A binder for this SnoaL-like polyketide cyclase from Chitinophagaceae must cover greasy methionine, leucine and phenylalanine side chains while also accommodating the polar groups of neighbouring loops. Burying the former is favorable, but stripping water from the latter has a cost unless new hydrogen bonds repay it.

The target sequence is: MSLRAFIHDFYENAINGKAKTRALLEPFVADETLLEHVDSFEAGFPLYRVAIEDIVEEGNRIVLRARFHGTHTGNFNGIPASGRTVEVPFMMMYHIEDGKIVQHWLFADTMDLLTQMGMMKRPEAQAAV

The starting binder, a 63-residue miniprotein with three helices, is: MDELMYLIFNPKKDPEARRKLKPYLEGLLRESRERREEEGEDWDEYIRLREGALKSVREVEAA

A model of the two together, with the target as the first chain:
């Protein structure tokens, strides 16, 4: 199975609209810090979805340009539910060995997420141009 | 700013994260209360979320 097919299967079968249980995740993920990340975000944003916008692969590495879609109805890392729906672009690199994700690197604007949640407010001088 | 973001998104990577996060949350809460006095009720939701986050940190710290 290609890495592209693997990553699409991962998101569609374990993540998108799913409860993200260990039984759903463990066929795809051996990286414990990724499992903890998914747990934290699922707790804050139940049944959250990721739309893959672009995929680049080389060897055992795959890079996604993607978009997180969730509604903040749970507790996220101590932050109580805001009820807000968020949409956050991100990039993720996965390293895959023996058919499982063994390491990941996430690149996202975390201030953007906290702003959309209503936890932070950007100064007006940074309004969109 | 970068430390606050790191602490919020990586609570398990630093055993001192809750202690370090507390003064940032206190500052944010104080800011939102001051801005509420100046600008009104639009800040009420910021206050609620920041109070909740701070309460969460205090409960973990006390345990």

Every structure here is a prediction, and each verdict on binding is computed from those models rather than measured. Each design makes one or more swaps in the incumbent, the best binder so far, and is compared with it.

The first design, L49F, alters a third-helix leucine that rests against target Pro80, Ser82, Gly118 and Met119. It is predicted to destabilize the complex greatly, and no reliable binding mode emerges. The leucine sits between two target loops, where a rigid ring may not fit.

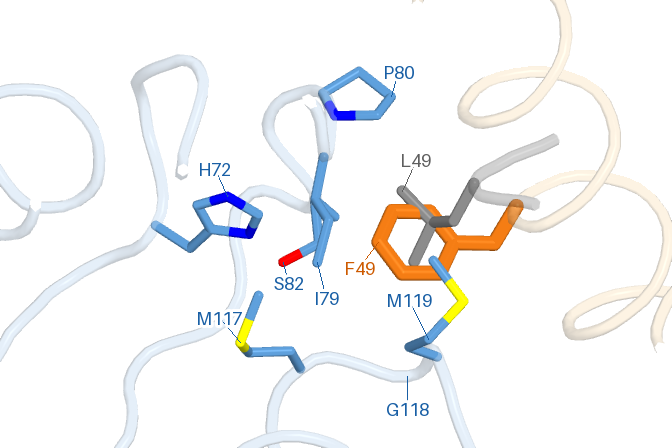
L49F near target Pro80, Ser82, Gly118 and Met119, with the old side chain gray, the new one orange and target residues blue. Dashes in these pictures mark polar contacts in a single prediction; the description keeps to bonds found in a majority of the models.

M1W replaces the binder's first residue, which lies against target Met111. The result is expected to be a weaker binder. Tryptophan finds no lasting partner, perhaps because it cannot mould itself to the surface as methionine does.

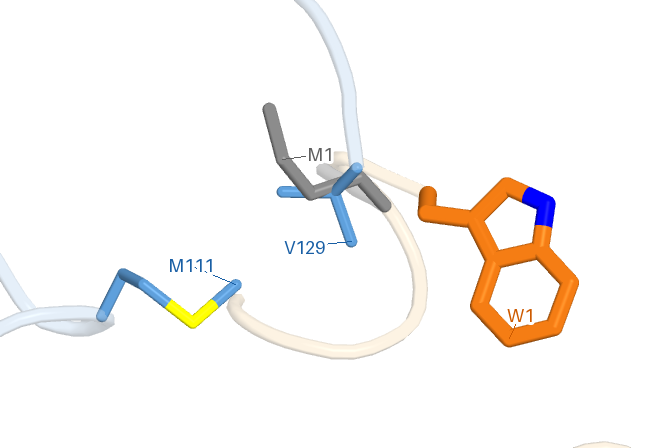
M1W with target Met111 and Val129.

In the third helix, A53H changes an alanine that only grazes target Gly78, Ile79, Pro80 and Met119. A large destabilization is predicted, leaving the binder's placement uncertain. These neighbours are largely nonpolar and may offer a buried imidazole no suitable hydrogen bond.

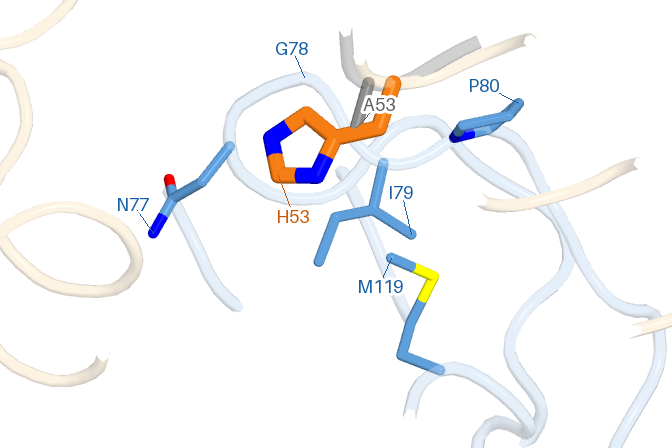
A53H beside target Gly78, Ile79, Pro80 and Met119.

F9H+Y46D+R50S+S56N reaches across the interface. Binder Phe9 meets target Phe41, Tyr46 lies along the target's Gly118 to Lys121, Arg50 touches Met119 and hydrogen-bonds to its backbone, and Ser56 meets Gly78. This design is expected to be a far weaker binder and has no dependable pose. Lost nonpolar surface is a plausible cause, though no single swap can be blamed.

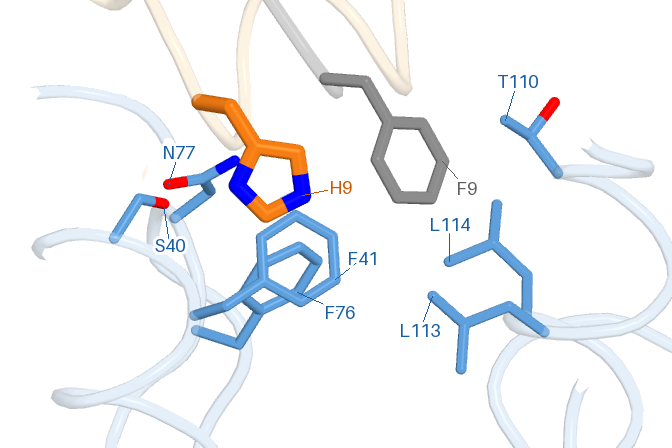
F9H near target Phe41, Phe76 and Leu114, with the variant laid onto the earlier pose.

E45T replaces a glutamate in marginal contact with target Ser82 and Arg84. The swap is predicted to destabilize the complex severely, and docking becomes uncertain. Such light contacts do not explain this, although threonine removes a charge complementary to the arginine and suits helices poorly.

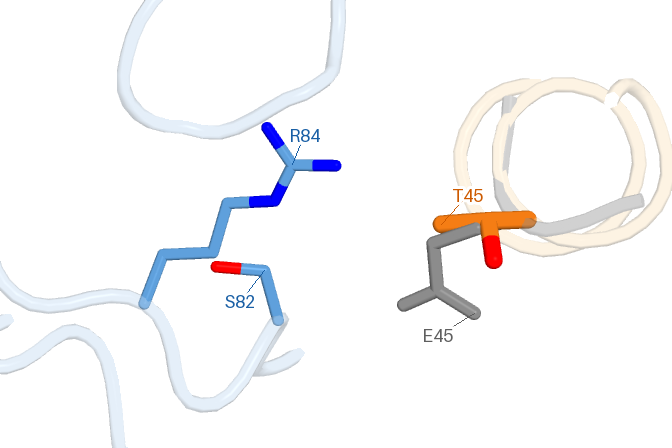
E45T with target Ser82 and Arg84.

F9M+L25I+L28Q changes the binder's contact with target Phe41 and two second-helix leucines, Leu25 brushing target Met119 and Leu28 resting on Met120. A much weaker binder is expected, with no settled arrangement. Glutamine may be too polar a partner for Met120, but the swaps are not separated.

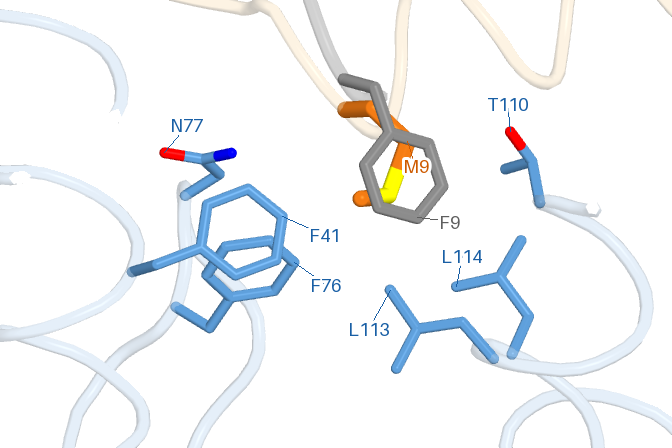
F9M among target Phe41, Phe76 and Leu114.

In M5Q+E45Y+Y46A+L49Q, binder Met5, which touches target Thr110, changes along with Glu45 near Arg84 and the Tyr46 and Leu49 that cover the target's Gly118 and Met119. The set is predicted to destabilize the complex heavily. No trustworthy pose remains, possibly because so much hydrophobic packing goes at once.

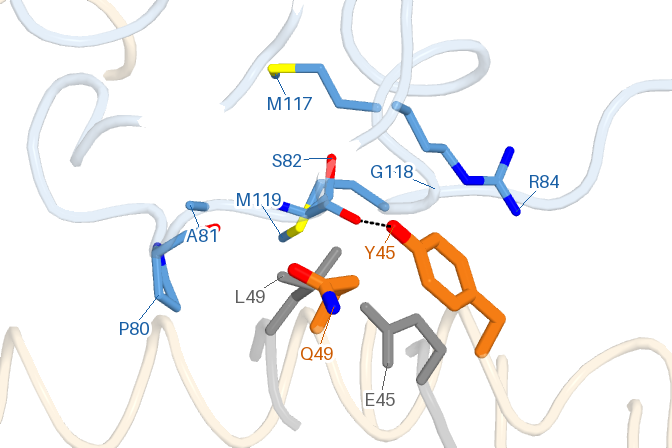
L49Q and E45Y near target Pro80, Ser82, Arg84 and Met119.

F9Y+Y46E+L49Y+G52A revisits the binder residues facing target Phe41 and Met119, and adds a methyl group where Gly52 skims target Gly78 and Pro80. It is expected to be a far weaker binder, and its position is unresolved. A ring at 49 may again crowd the loops, while glutamate at 46 would put charge against methionines.

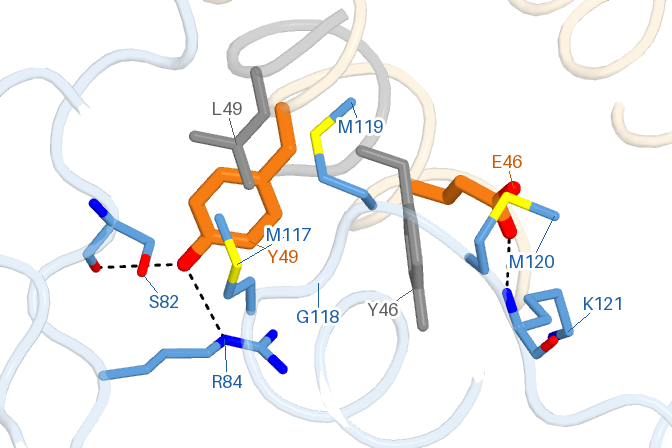
L49Y and Y46E by target Ser82 and Gly118 to Lys121.

Y46M+R48Q+R50L replaces the tyrosine along the target's Gly118 to Lys121 and the arginines that hydrogen-bond to the backbones of target Ala81 and Met119. The prediction is a strongly destabilized complex without a credible pose. Methionine and leucine are both greasy, so the shape of the ring or the arginines' hydrogen bonds may matter more than hydrophobicity alone.

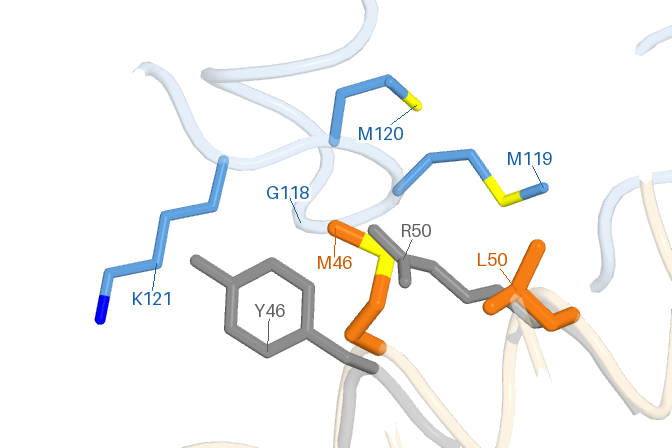
Y46M and R50L along target Gly118 to Lys121, superimposed on the earlier pose.

F9M+P11R+W43Y+G52S alters binder Phe9 at target Phe41, Pro11 at Asn77, Trp43 at Lys121 and Gly52 near Pro80. The combination is predicted to stabilize the complex and becomes the incumbent. Met9 reaches target His37 as well as Phe41, Arg11 hydrogen-bonds to the backbone and side chain of Asn77, Tyr43 hydrogen-bonds to Lys121, and Ser52 settles against Pro80.

The binder's N-terminus also shifts. Met1 leaves target Met111 for His37 and pairs backbone to backbone with Leu106, while Asp2 bonds to the backbone of Thr110. These gains apparently outweigh lost contacts with target Ser82 and Gly78, though credit cannot be divided. Methionine at 9 is evidently acceptable, which points to the second-helix swaps in the earlier design containing it.

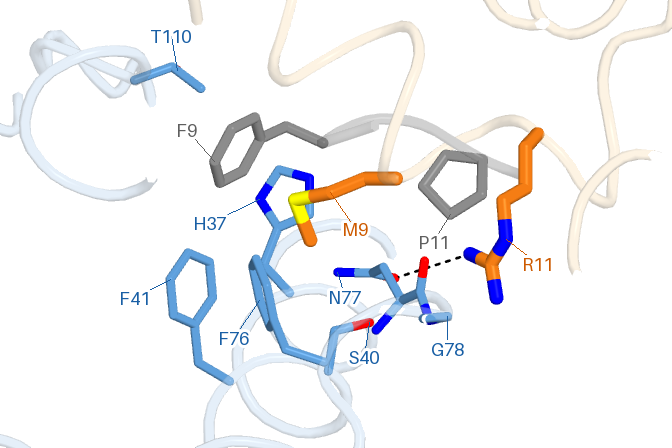
F9M and P11R with target His37, Phe41 and Asn77.

I8S+L28Y+Y46W+R50F shrinks the isoleucine against target Asn77 and Leu114 and installs new rings at binder positions facing Met119 and Met120. It is expected to be a much weaker binder, with no well-defined pose. Lost packing at 8, crowding and the missing Arg50 hydrogen bond could all contribute.

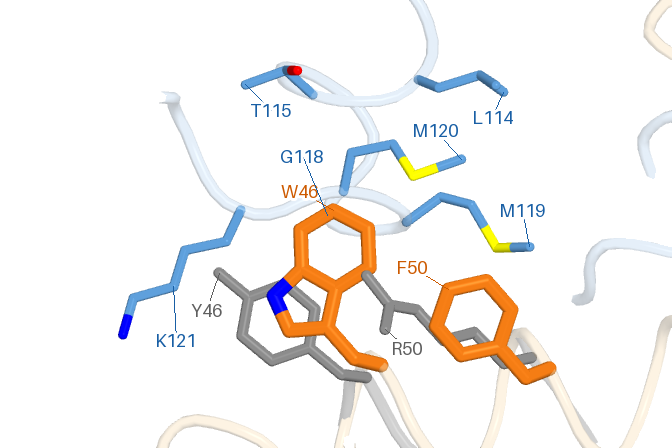
Y46W and R50F near target Gly118 to Lys121, overlaid on the earlier pose.

R11Y replaces the loop arginine hydrogen-bonded to target Asn77. A stronger binder is expected, and this design takes over as incumbent. Tyrosine keeps the backbone bond and the packing but gives up the bond to the asparagine side chain. Binder Met9 now also reaches target Ser40 and Phe76, and Tyr43 rests on Lys121, although Met5 loses Phe76. The stiffer ring may seat this end of the first helix better.

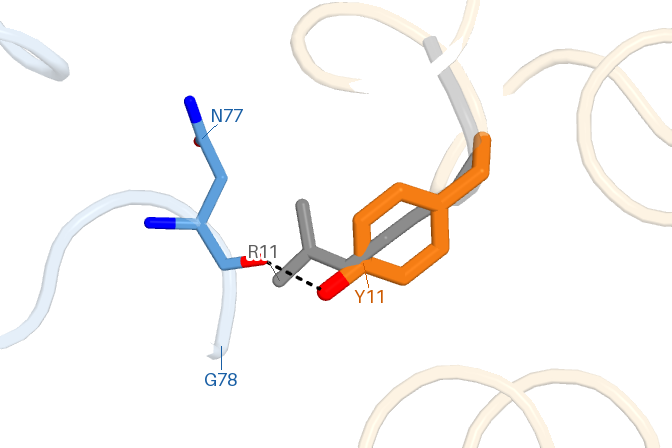
R11Y beside target Asn77 and Gly78.

I8T changes the first-helix isoleucine lying against target Asn77 and Leu114. This is predicted to destabilize the complex sharply. Threonine keeps Asn77 but loses Leu114, and a new hydrogen bond from binder Ser52 to the backbone of target Gly78 does not compensate. Since both side chains are branched, isoleucine's nonpolar reach is probably what counts.

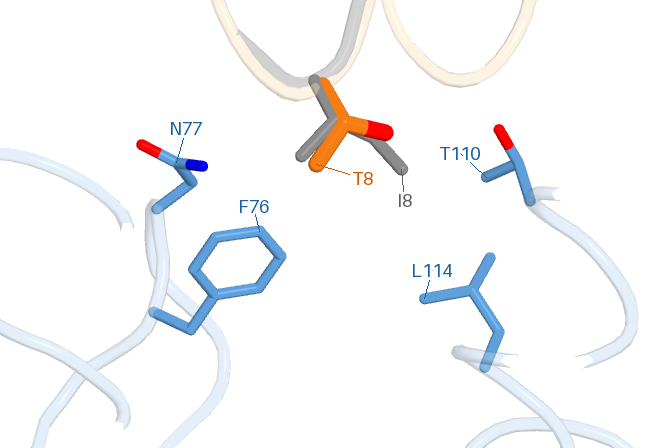
I8T among target Phe76, Asn77, Thr110 and Leu114.

M9E+Y11H+L25I alters the methionine nestled among target His37, Ser40, Phe41 and Phe76, the tyrosine on Asn77, and the leucine near Met119. A far weaker binder is expected, and it cannot be placed reliably. Burying a carboxylate beside phenylalanines is a likely penalty, though L25I has now appeared in two sharply weakened designs.

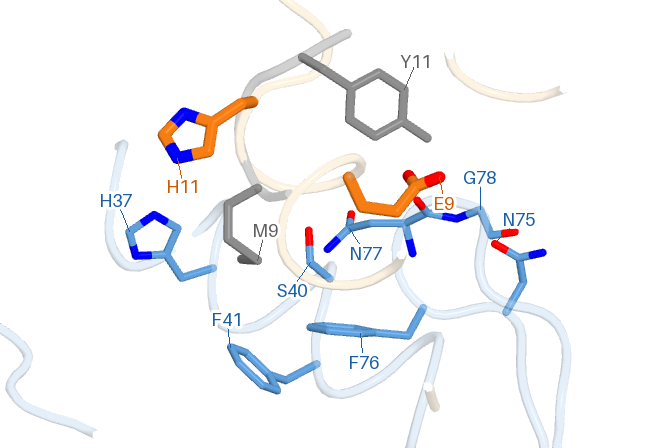
Y11H and M9E near target His37, Phe41, Phe76 and Asn77, laid onto the earlier pose.

Y43W+S52G+A53F restores two starting residues, replacing the tyrosine bonded to target Lys121 and the serine on Pro80, and enlarges an alanine whose backbone now bonds to Gly78. Together these swaps are predicted to stabilize the complex, and they are carried forward. Phe53 lies against target Gly78 and Ile79, Trp43 touches Lys121 without a hydrogen bond, and Gly52 recedes from Pro80. Binder Leu4 gains target Met111, Ile8 trades packing on Asn77 for a backbone bond to it and contact with Phe76, and Met1 leaves His37. Phe53 is not tested alone, but its fit suggests that histidine's earlier problem was polarity rather than bulk.

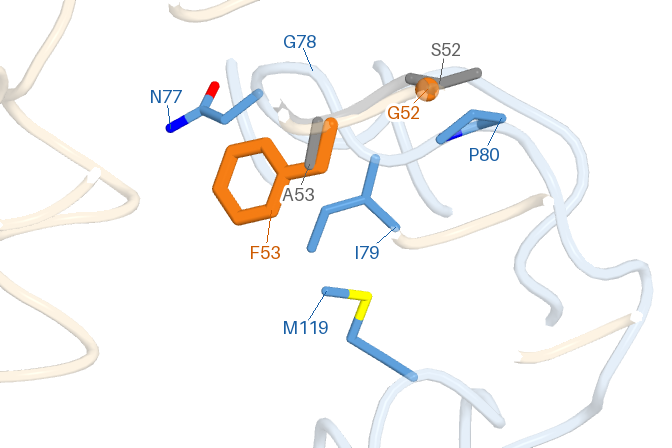
A53F and S52G by target Gly78, Ile79 and Pro80.

D2E+L25A+E45R changes the aspartate bonded to both backbone and side chain of target Thr110, along with residues that graze Met119 and Ser82. The design is expected to be a weaker binder. Glu2 retains only the side-chain bond, Ala25 has no steady partner, and Arg45 brings positive charge close to target Arg84. Binder Met1, Leu4 and Ile8 lose target Leu106, Met111 and Phe76, respectively. Both a loosened N-terminus and charge repulsion may be responsible.

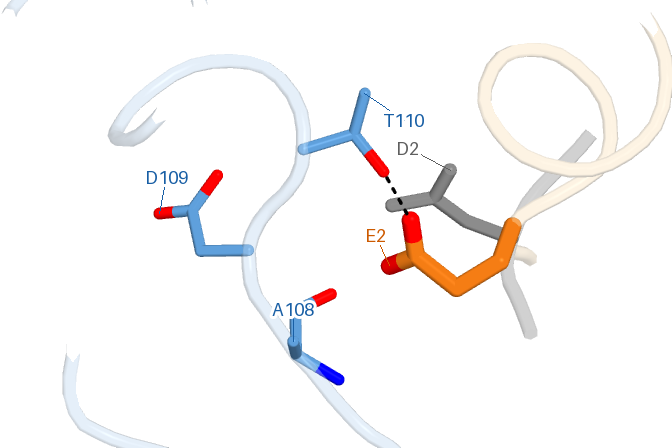
D2E with target Ala108, Asp109 and Thr110.

K12I replaces a loop lysine that only brushes target Asn77. It is predicted to destabilize the complex greatly, leaving no convincing pose. The contacts do not account for this; a branched, greasy residue might disturb the loop that carries Tyr11.

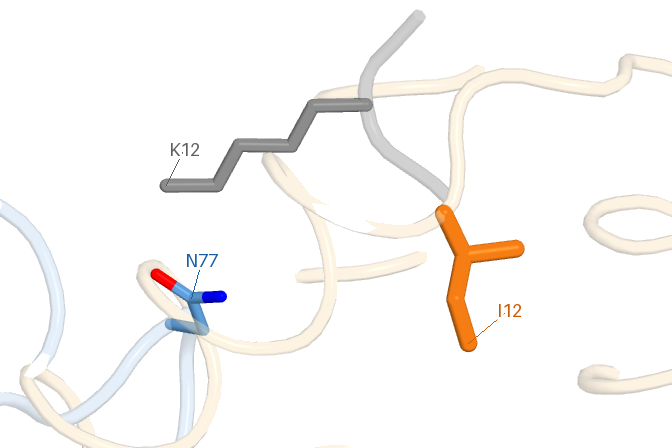
K12I near target Asn77, superimposed on the earlier pose.

R48L removes the arginine that hydrogen-bonds to the backbone of target Ala81. Predicted stability is essentially unchanged, and the incumbent stays. Leucine makes no persistent contact and binder Tyr46 loses target Met119, but binder Glu45 forms a salt bridge with target Arg84, which may offset those losses.

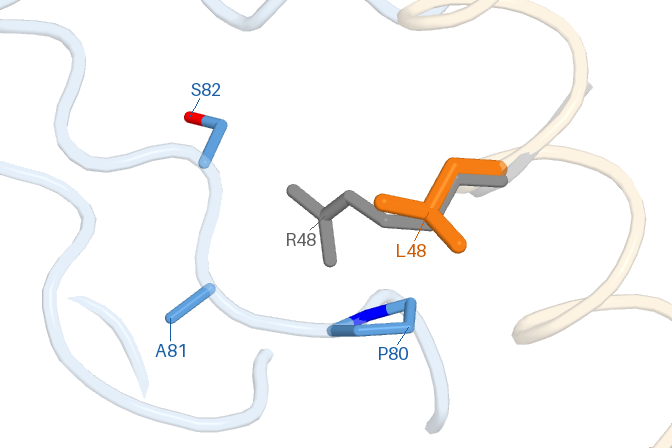
R48L beside target Pro80, Ala81 and Ser82.

The best design overall is therefore the one produced by Y43W+S52G+A53F. Its net change from the start is F9M+P11Y+A53F, its interface is modelled with confidence, and it is expected to be a far stronger binder.

Its sequence is: MDELMYLIMNYKKDPEARRKLKPYLEGLLRESRERREEEGEDWDEYIRLREGFLKSVREVEAA

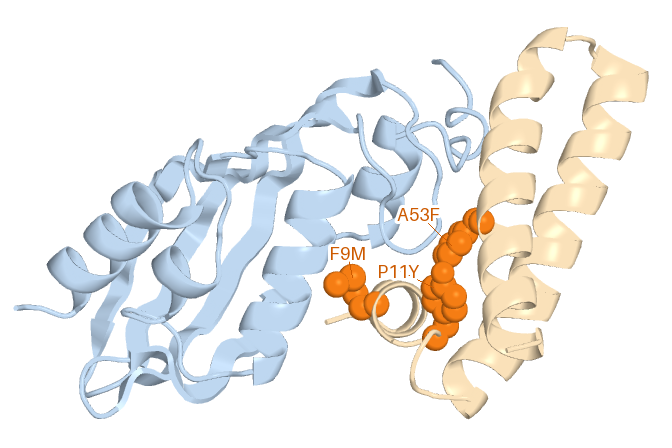
The final complex, with the target pale blue, the binder pale orange and side chains that differ from the start as orange spheres.

The predictions favor a binder that covers two nonpolar regions and hydrogen-bonds to the backbone around them. On the first helix, isoleucine at 8 reaches target Leu114 and Phe76, and a flexible methionine at 9 fits among His37, Ser40, Phe41 and Phe76. Nearby, tyrosine at 11 is preferred to arginine against target Asn77, binder Asp2 bonds to Thr110, and Lys13 pairs with Glu36.

Over the target's Gly118 to Lys121, the favored designs retain binder Leu28, Tyr46, Leu49 and Arg50, although only Leu49 is tested alone. Phenylalanine at 53 extends the cover to target Gly78 and Ile79, while the hydrogen bond from binder Arg48 appears dispensable. The models disfavor polar side chains at 8 and 53, rings at 49 and tryptophan at 1. They also argue for keeping Lys12 and Glu45, despite their light contacts, and for avoiding positive charge beside target Arg84.